Interviewer: The target is asparagine synthase (glutamine-hydrolyzing) from the Microgenomates group, possibly just one domain of it: MCGIAGKIYFGQGNINSSELKLMVDKIAHRGPDDEGLFISRDRKLGFVNRRLAIIDISPKGHQPMSYKDRYWITFNGEIYNFQTERKTLEKQGYRFHSNTDTEVILALYDRYKTRCLEHLRGMFAFAIYDENEKILFLAKDRIGKKPLKYFFDNNVFIFASELKAILSQRQVKKELDSEAIHNYLTYGYVPSPNTVFKNI

The starting minibinder has 86 residues: DDDDDIEYIFIIIKMNDDDYTIWEVDIDPDKVDFVGYEFDNGKIKVKELELDDDDDDDDDDFDFDFKFLLSDLLEFLDDMIDLLKN

Folding the sequences together gives this model.
Amino acid sequence: MCGIAGKIYFGQGNINSSELKLMVDKIAHRGPDDEGLFISRDRKLGFVNRRLAIIDISPKGHQPMSYKDRYWITFNGEIYNFQTERKTLEKQGYRFHSNTDTEVILALYDRYKTRCLEHLRGMFAFAIYDENEKILFLAKDRIGKKPLKYFFDNNVFIFASELKAILSQRQVKKELDSEAIHNYLTYGYVPSPNTVFKNI
Amino acid sequence: DDDDDIEYIFIIIKMNDDDYTIWEVDIDPDKVDFVGYEFDNGKIKVKELELDDDDDDDDDDFDFDFKFLLSDLLEFLDDMIDLLKN
């Protein structure tokens, strides 16, 4: 079992390791033996990852993972066709440091951007950050069992495998306190970027 | 009839110096929802994706209700993201 979470500041504020630590601690049960943290160069984005040691003990599978010192991913899932896609990418000149499906997702994103989704067969929830273009790409297959939830307001975007990681962040606690009545109206879970609770 | 293997939910966030754009896209052959949000001077503006048809037909009328092949939609979104990089 693995877990992911992350946060990006749109305007004021920078990621610090203590706020990421709060999130990674809330998903520790998904991977008690290994934690990974990444903070972007401009300090606007942070990713966390948890893996069980029994499932993934390889150092080359450690997450968050980078590709070309430009793209960073945090990923929970399995890509069943990754070896076929890897071979195709290698014929196109792509190089790989690991044998993971995780790295293949990154290479597909480098090659195809959002069209990488057309090349993925599997169950997944992931976030990719392009440090050069400042683009966060968050994706989940619709029928998979890899949970992903998010919250945003005019200052931050926060995502996680589990709601309690999102709730650990002060921006979310402040919003809930100030919107107690209005939160009742939004908890019916309507597909909306502004809702705290989005499907499982 | 609802058994397409290519069904995704994804979010694209493009950051600029003082603003940002968020697109939420729900890909289902029978249901396609596009919602964008732009931050402007402390206000969030709702913005919907404006999509053109395929390259090879009537070109001018954008209709939000158009059903699109996934590849056409993703290519259009990549083009829109490229425009935001300016």

Where do they meet?

Designer: The binder's first strand pairs through backbone hydrogen bonds with the target stretch from Lys134 to Arg142, setting side chains against a largely hydrophobic surface. Its second strand reaches target Phe10, Tyr150 and Phe152, and its helix lies along target Thr114 to Glu118. All structures and outcomes here are predictions, and experiments might show otherwise. Each step edits the best binder so far, called the parent.

Interviewer: Do isoleucine 27 to glutamate and tyrosine 37 to phenylalanine raise, lower or preserve binding?

Designer: They lower predicted binding sharply, so the parent stays. Ile27 grazes target Arg142, and Tyr37 rests on target Phe152. The variant has no reliable placement, and these modest contacts don't explain so large a loss.

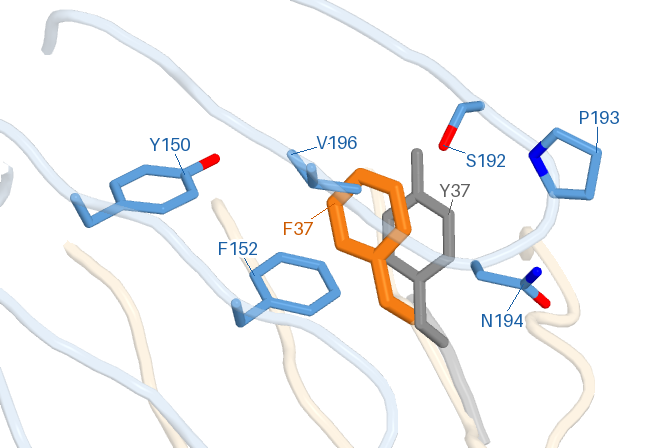
Tyrosine 37 to phenylalanine, with the old side chain gray, the new one orange, and target residues, including Tyr150 and Phe152, blue. Each close-up shows one of several predicted models, with close polar atoms joined by dashes; the discussion ignores those that don't recur across predictions.

Interviewer: Is affinity likely to rise or fall with phenylalanine 10 to leucine and isoleucine 12 to proline?

Designer: Likely to fall, by a lot, and the pair is dropped. Both original residues touch target Phe137, and no convincing complex emerges without them. Proline may disrupt the pairing strand, though this step doesn't separate the edits.

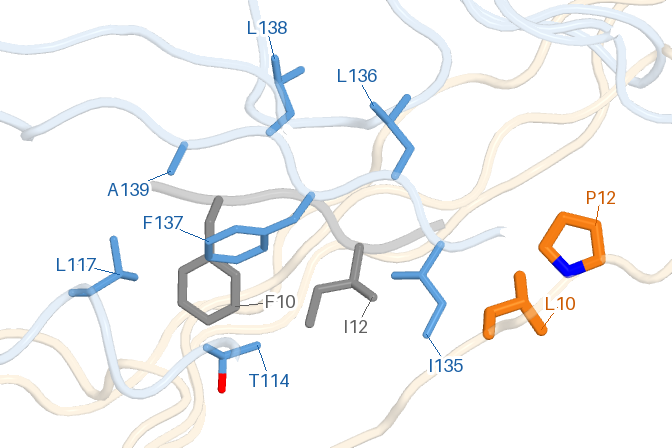
Phenylalanine 10 to leucine and isoleucine 12 to proline, overlaid on the parent's pose near target Leu117 and Phe137.

Interviewer: Do glycine 42 to leucine and serine 71 to glutamine compromise recognition?

Designer: Yes, predicted recognition suffers, so neither is kept. Gly42 only brushes target Asn154, as Ser71 does target Arg115 and Glu118. The variant's placement is uncertain; perhaps the loop needs glycine's flexibility.

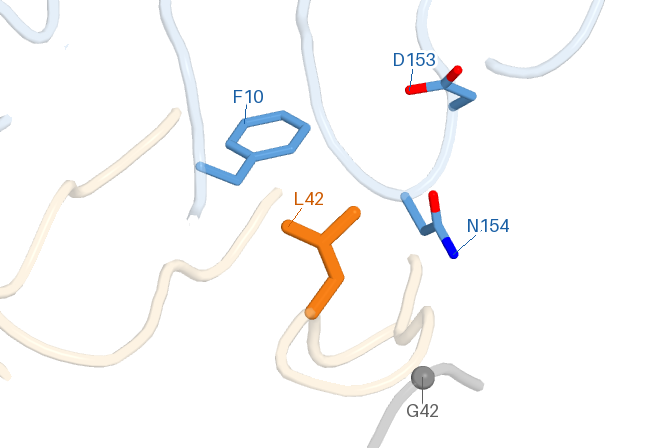
Glycine 42 to leucine, overlaid on the parent's pose near target Asp153 and Asn154.

Interviewer: Would a variant with glutamate 24 to aspartate and isoleucine 44 to threonine beat the parent?

Designer: Probably not; it is predicted to fall short, with no dependable pose. In the parent, Glu24 hydrogen-bonds to target Tyr150 and forms a salt bridge with target Lys198, while Ile44 touches target Asn154. Aspartate may be too short to reach that tyrosine.

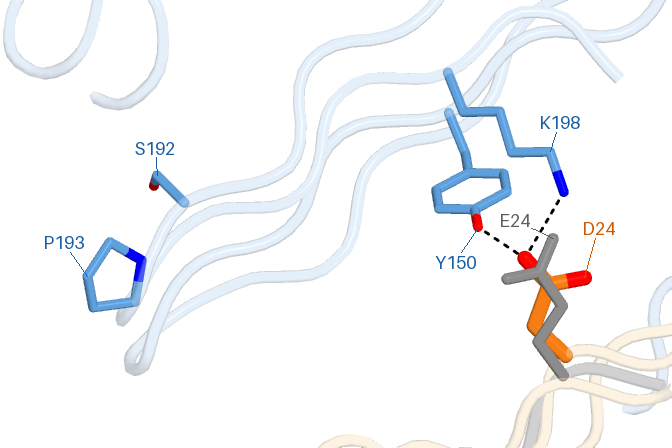
Glutamate 24 to aspartate, near target Tyr150 and Lys198.

Interviewer: How do isoleucine 11 to arginine and lysine 85 to serine alter recognition?

Designer: Modelled recognition worsens greatly, and the parent stands. Ile11 nestles among target Leu138, Tyr150 and Phe157, and Lys85 pairs with the charge of target Glu133. The variant finds no clear fit, plausibly because arginine brings charge into a hydrophobic patch.

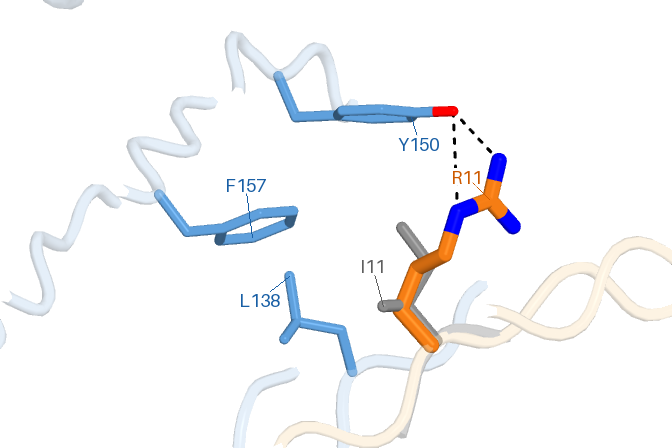
Isoleucine 11 to arginine, among target Leu138, Tyr150 and Phe157.

Interviewer: What happens to binding with tyrosine 20 to glutamate and aspartate 78 to tyrosine?

Designer: Computed binding drops steeply, so both are discarded. Tyr20 lies against target Phe10 and Asn154, and Asp78 hydrogen-bonds to the side chain and backbone of target Thr114. The new contacts can't be trusted, but losing either the ring or those bonds could matter.

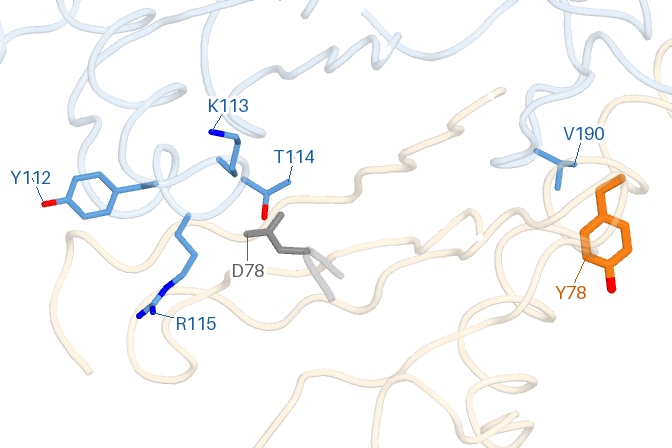
Aspartate 78 to tyrosine, overlaid on the parent's pose near target Thr114 and Arg115.

Interviewer: Would glutamate 24 to arginine with isoleucine 81 to leucine gain or lose affinity?

Designer: Likely neither; predicted affinity holds, and the parent stays. Arg24 keeps the bond to target Tyr150 and adds one to the backbone of target Asn199, but faces a like charge in target Lys198. Leu81 remains peripheral. Binder Asp26 loses its salt bridge to target Arg142, and binder Ile11 its packing against target Leu138, so gains and losses may cancel.

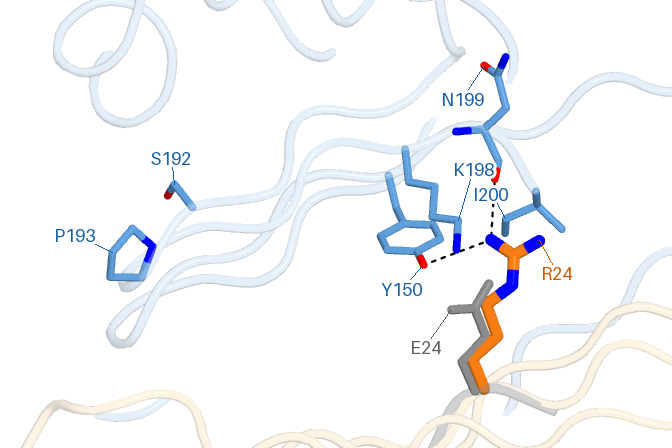
Glutamate 24 to arginine, near target Tyr150, Lys198 and Asn199.

Interviewer: Is recognition compromised by isoleucine 13 to asparagine and leucine 74 to glutamine?

Designer: Yes, severely in the prediction, and neither carries forward. Ile13 sits against target Phe10, Leu136 and Phe157, and Leu74 against target Thr114, Arg115 and Glu118. No credible complex forms, perhaps because polar amides replace hydrophobic packing at both places.

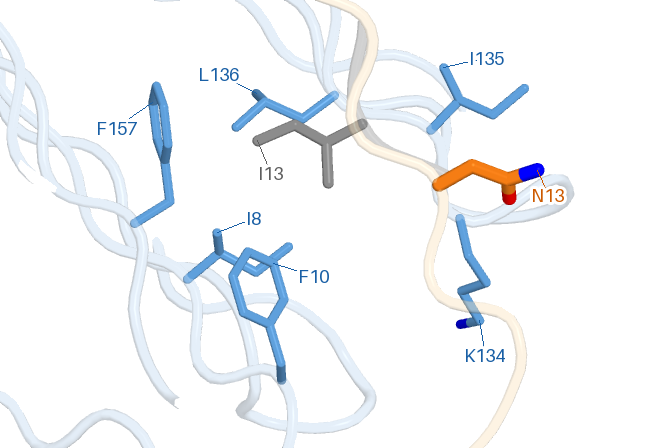
Isoleucine 13 to asparagine, near target Phe10, Leu136 and Phe157.

Interviewer: If built, would isoleucine 13 to tyrosine with aspartate 78 to glutamine outdo the parent?

Designer: Probably not; weaker binding is expected, and its pose is unresolved. Tyrosine may be too bulky for the space Ile13 fills, and glutamine may not reproduce Asp78's bonds to target Thr114.

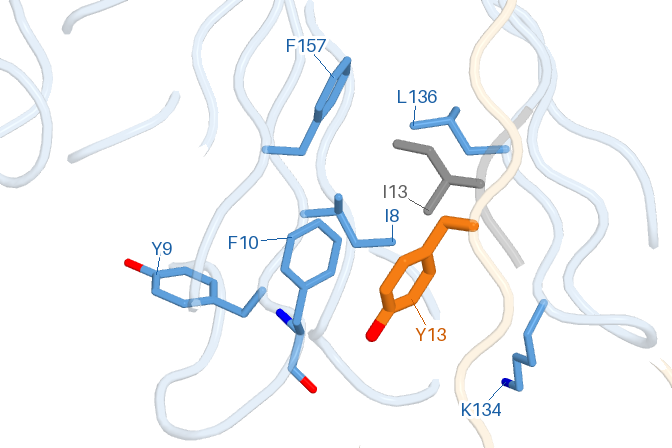
Isoleucine 13 to tyrosine, near target Ile8, Phe10 and Leu136.

Interviewer: How does recognition change with tyrosine 8 to leucine and phenylalanine 10 to leucine?

Designer: Predicted recognition improves greatly, and this becomes the parent. Leu8 keeps contact with target Phe124 and Asp141 but gives up tyrosine's bond to the backbone of target Leu117. Leu10 retains target Leu117 and Phe137 while leaving Ala139. Elsewhere, binder Ile9 gains packing against target Lys140, and binder Tyr20 and Ile44 gain hydrogen bonds to the target backbone. Smaller side chains may let the binder seat better. Leu10 also accompanied the earlier proline, which makes proline the likelier cause of that loss.

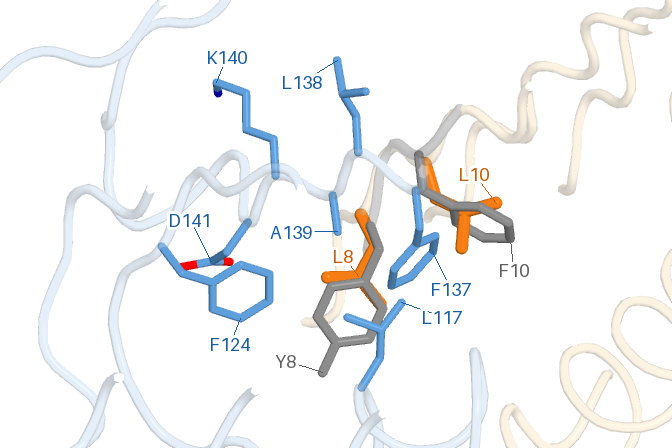
Tyrosine 8 to leucine and phenylalanine 10 to leucine, near target Leu117, Phe124 and Phe137.

Interviewer: Do isoleucine 9 to leucine and leucine 10 to phenylalanine raise, lower or preserve binding?

Designer: They lower predicted binding greatly and are set aside. Leu9 keeps its backbone bond to target Lys140 and touches target Ile200, but no longer packs against target Lys140 or Arg142. The restored phenylalanine regains target Ala139, so an extra contact doesn't guarantee a better fit. Either edit could be responsible.

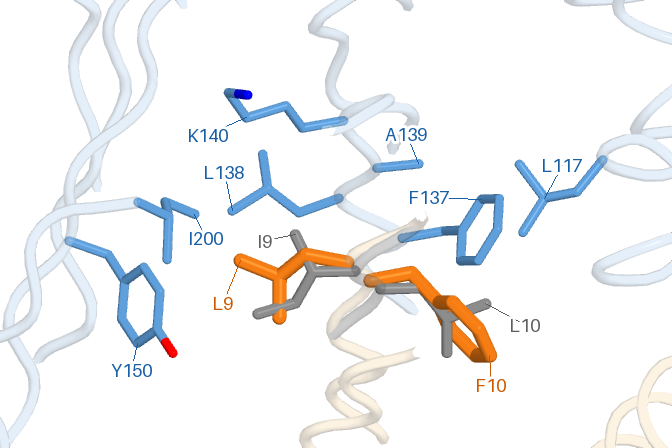
Isoleucine 9 to leucine and leucine 10 to phenylalanine, near target Phe137, Ala139 and Lys140.

Interviewer: Is isoleucine 11 to serine with leucine 77 to tyrosine likely to gain or lose affinity?

Designer: It is predicted to lose heavily, leaving the parent in place. Leu77 hardly reaches target Thr114, whereas Ile11 covers target Leu138, Tyr150 and Phe157. The variant can't be placed reliably; serine is probably too small and polar for that patch.

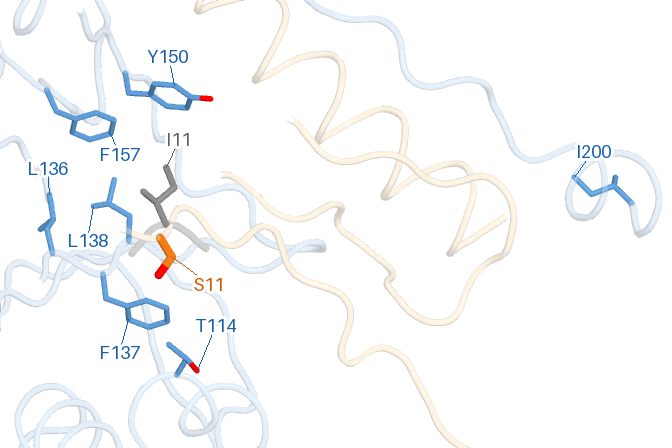
Isoleucine 11 to serine, near target Leu138, Tyr150 and Phe157.

Interviewer: Do isoleucine 12 to leucine and glutamate 24 to tyrosine compromise recognition?

Designer: Yes, modelled recognition is far poorer, so neither stays. Leu12 keeps target Phe137 and adds Thr114. Tyr24 loses the hydrogen bond to target Tyr150 and trades the salt bridge with target Lys198 for a hydrogen bond. Binder Ile9 and Phe39 also shed packing. The missing Tyr150 bond may matter, but the contacts don't settle it.

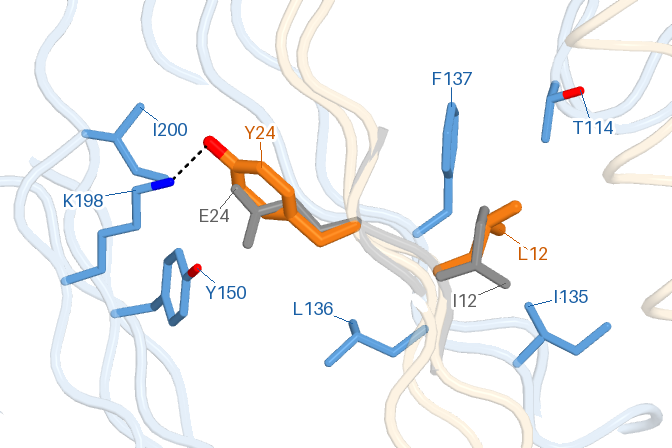
Isoleucine 12 to leucine and glutamate 24 to tyrosine, near target Phe137, Tyr150 and Lys198.

Interviewer: Would isoleucine 13 to tyrosine with lysine 85 to tyrosine beat the parent?

Designer: Probably not; it is expected to fall far short, without a well-defined complex. Lys85 touches target Glu133 in the parent. Tyr13 has now fared poorly with different partners, which suggests crowding around target Phe10 and Leu136.

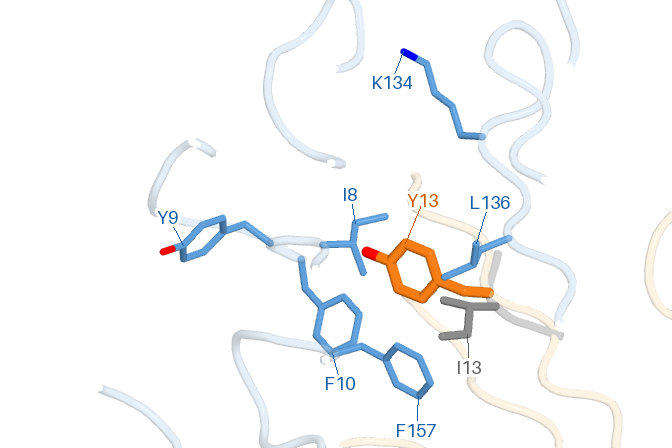
Isoleucine 13 to tyrosine, near target Phe10, Leu136 and Phe157.

Interviewer: How do leucine 8 to proline and lysine 14 to leucine affect recognition?

Designer: Predicted recognition worsens sharply, and both are dropped. Leu8 meets target Phe124 and Asp141, while Lys14 bonds to the backbone of target Glu133 and leans on target Ile135. No trustworthy pose remains, and proline may again distort the strand.

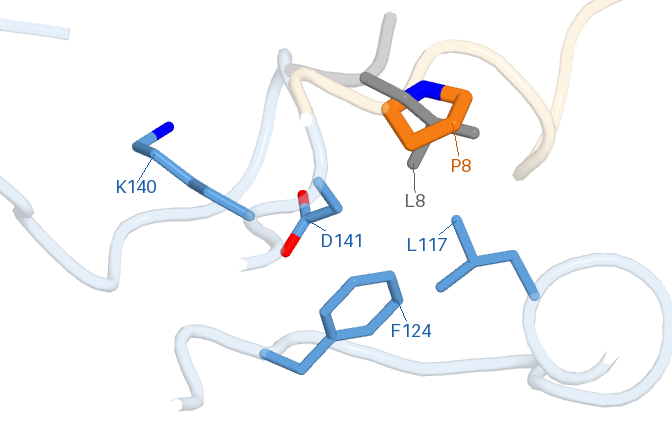
Leucine 8 to proline, near target Phe124 and Asp141.

Interviewer: Does binding rise, fall or hold with tyrosine 20 to tryptophan and glutamate 24 to glutamine?

Designer: Predicted binding rises, making this the parent. Trp20 keeps target Phe10 and Asn154 and adds Phe152, though a bond to the backbone of target Asp153 goes. Gln24 still bonds to target Tyr150, without the salt bridge. Binder Ile22 gains target Phe157, binder Asp28 pairs with target Arg142, and binder Tyr37 bonds to target Lys198, while binder Ile9 and Phe39 lose some packing. The larger ring may cover the aromatic patch better, but neither edit is tested alone.

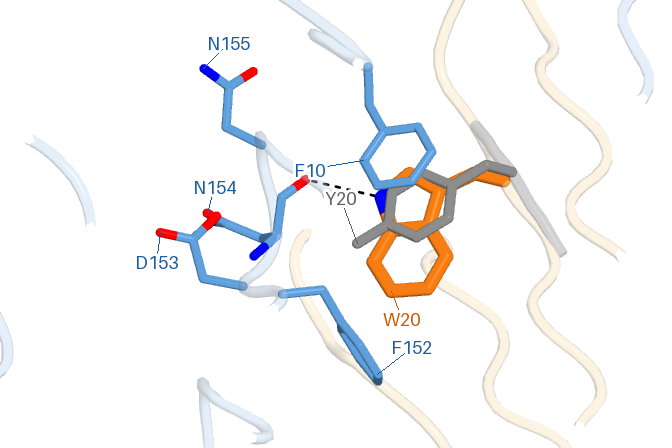
Tyrosine 20 to tryptophan, near target Phe10, Phe152 and Asn154.

Interviewer: Should affinity grow or shrink with isoleucine 13 to arginine and aspartate 26 to glutamate?

Designer: Computed affinity shrinks greatly, so the parent stays. Arg13 touches only target Ile135, losing isoleucine's hydrophobic cluster and its backbone bond to target Leu136. Glu26 skims target Tyr150 and Lys198, where aspartate has no steady contact. The binder shifts, with its Asp5 replacing Glu7 in bonding to target Arg142, plausibly because the cluster can't accommodate a charge.

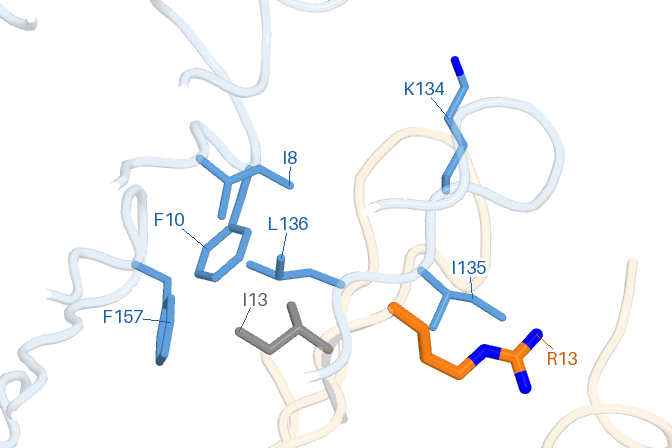
Isoleucine 13 to arginine, near target Phe10, Ile135 and Leu136.

Interviewer: Which design comes out best?

Designer: The one carrying Leu8, Leu10, Trp20 and Gln24, predicted to bind far better than the start, with a confidently modelled interface: DDDDDIELILIIIKMNDDDWTIWQVDIDPDKVDFVGYEFDNGKIKVKELELDDDDDDDDDDFDFDFKFLLSDLLEFLDDMIDLLKN

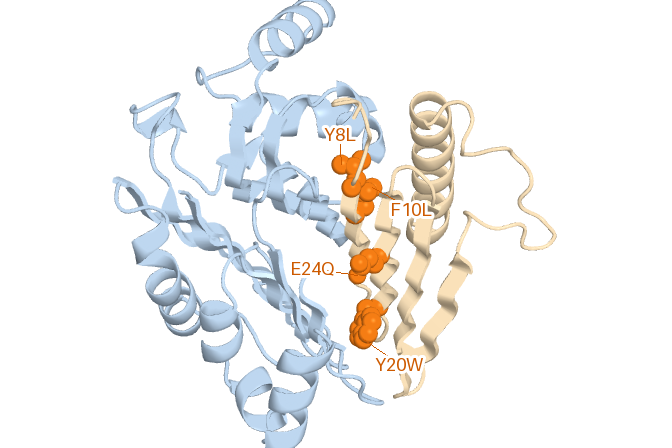
The final complex, with the target pale blue, the binder pale orange, and side chains that differ from the start as orange spheres.

Interviewer: What does this target want from a binder?

Designer: The predictions favor an unbroken strand whose positions 7, 9, 11, 13 and 15 bond to the target backbone. Along it they favor aliphatic side chains: leucines at 8 and 10 beside target Leu117, isoleucines at 9 and 12, Ile11 against target Leu138 and Tyr150, and Ile13 among target Ile8, Phe10, Leu136 and Phe157.

On the binder's second strand, they favor a large aromatic at 20 and a side chain at 24 that can hydrogen-bond to target Tyr150, with no negative charge required. Binder Leu74 and Asp78 hold the helix against target Thr114.

They disfavor proline in the pairing strand, polar or charged residues at binder positions 11 and 13, and tyrosine at 13. Because the edits come in pairs, each single-position preference remains an inference.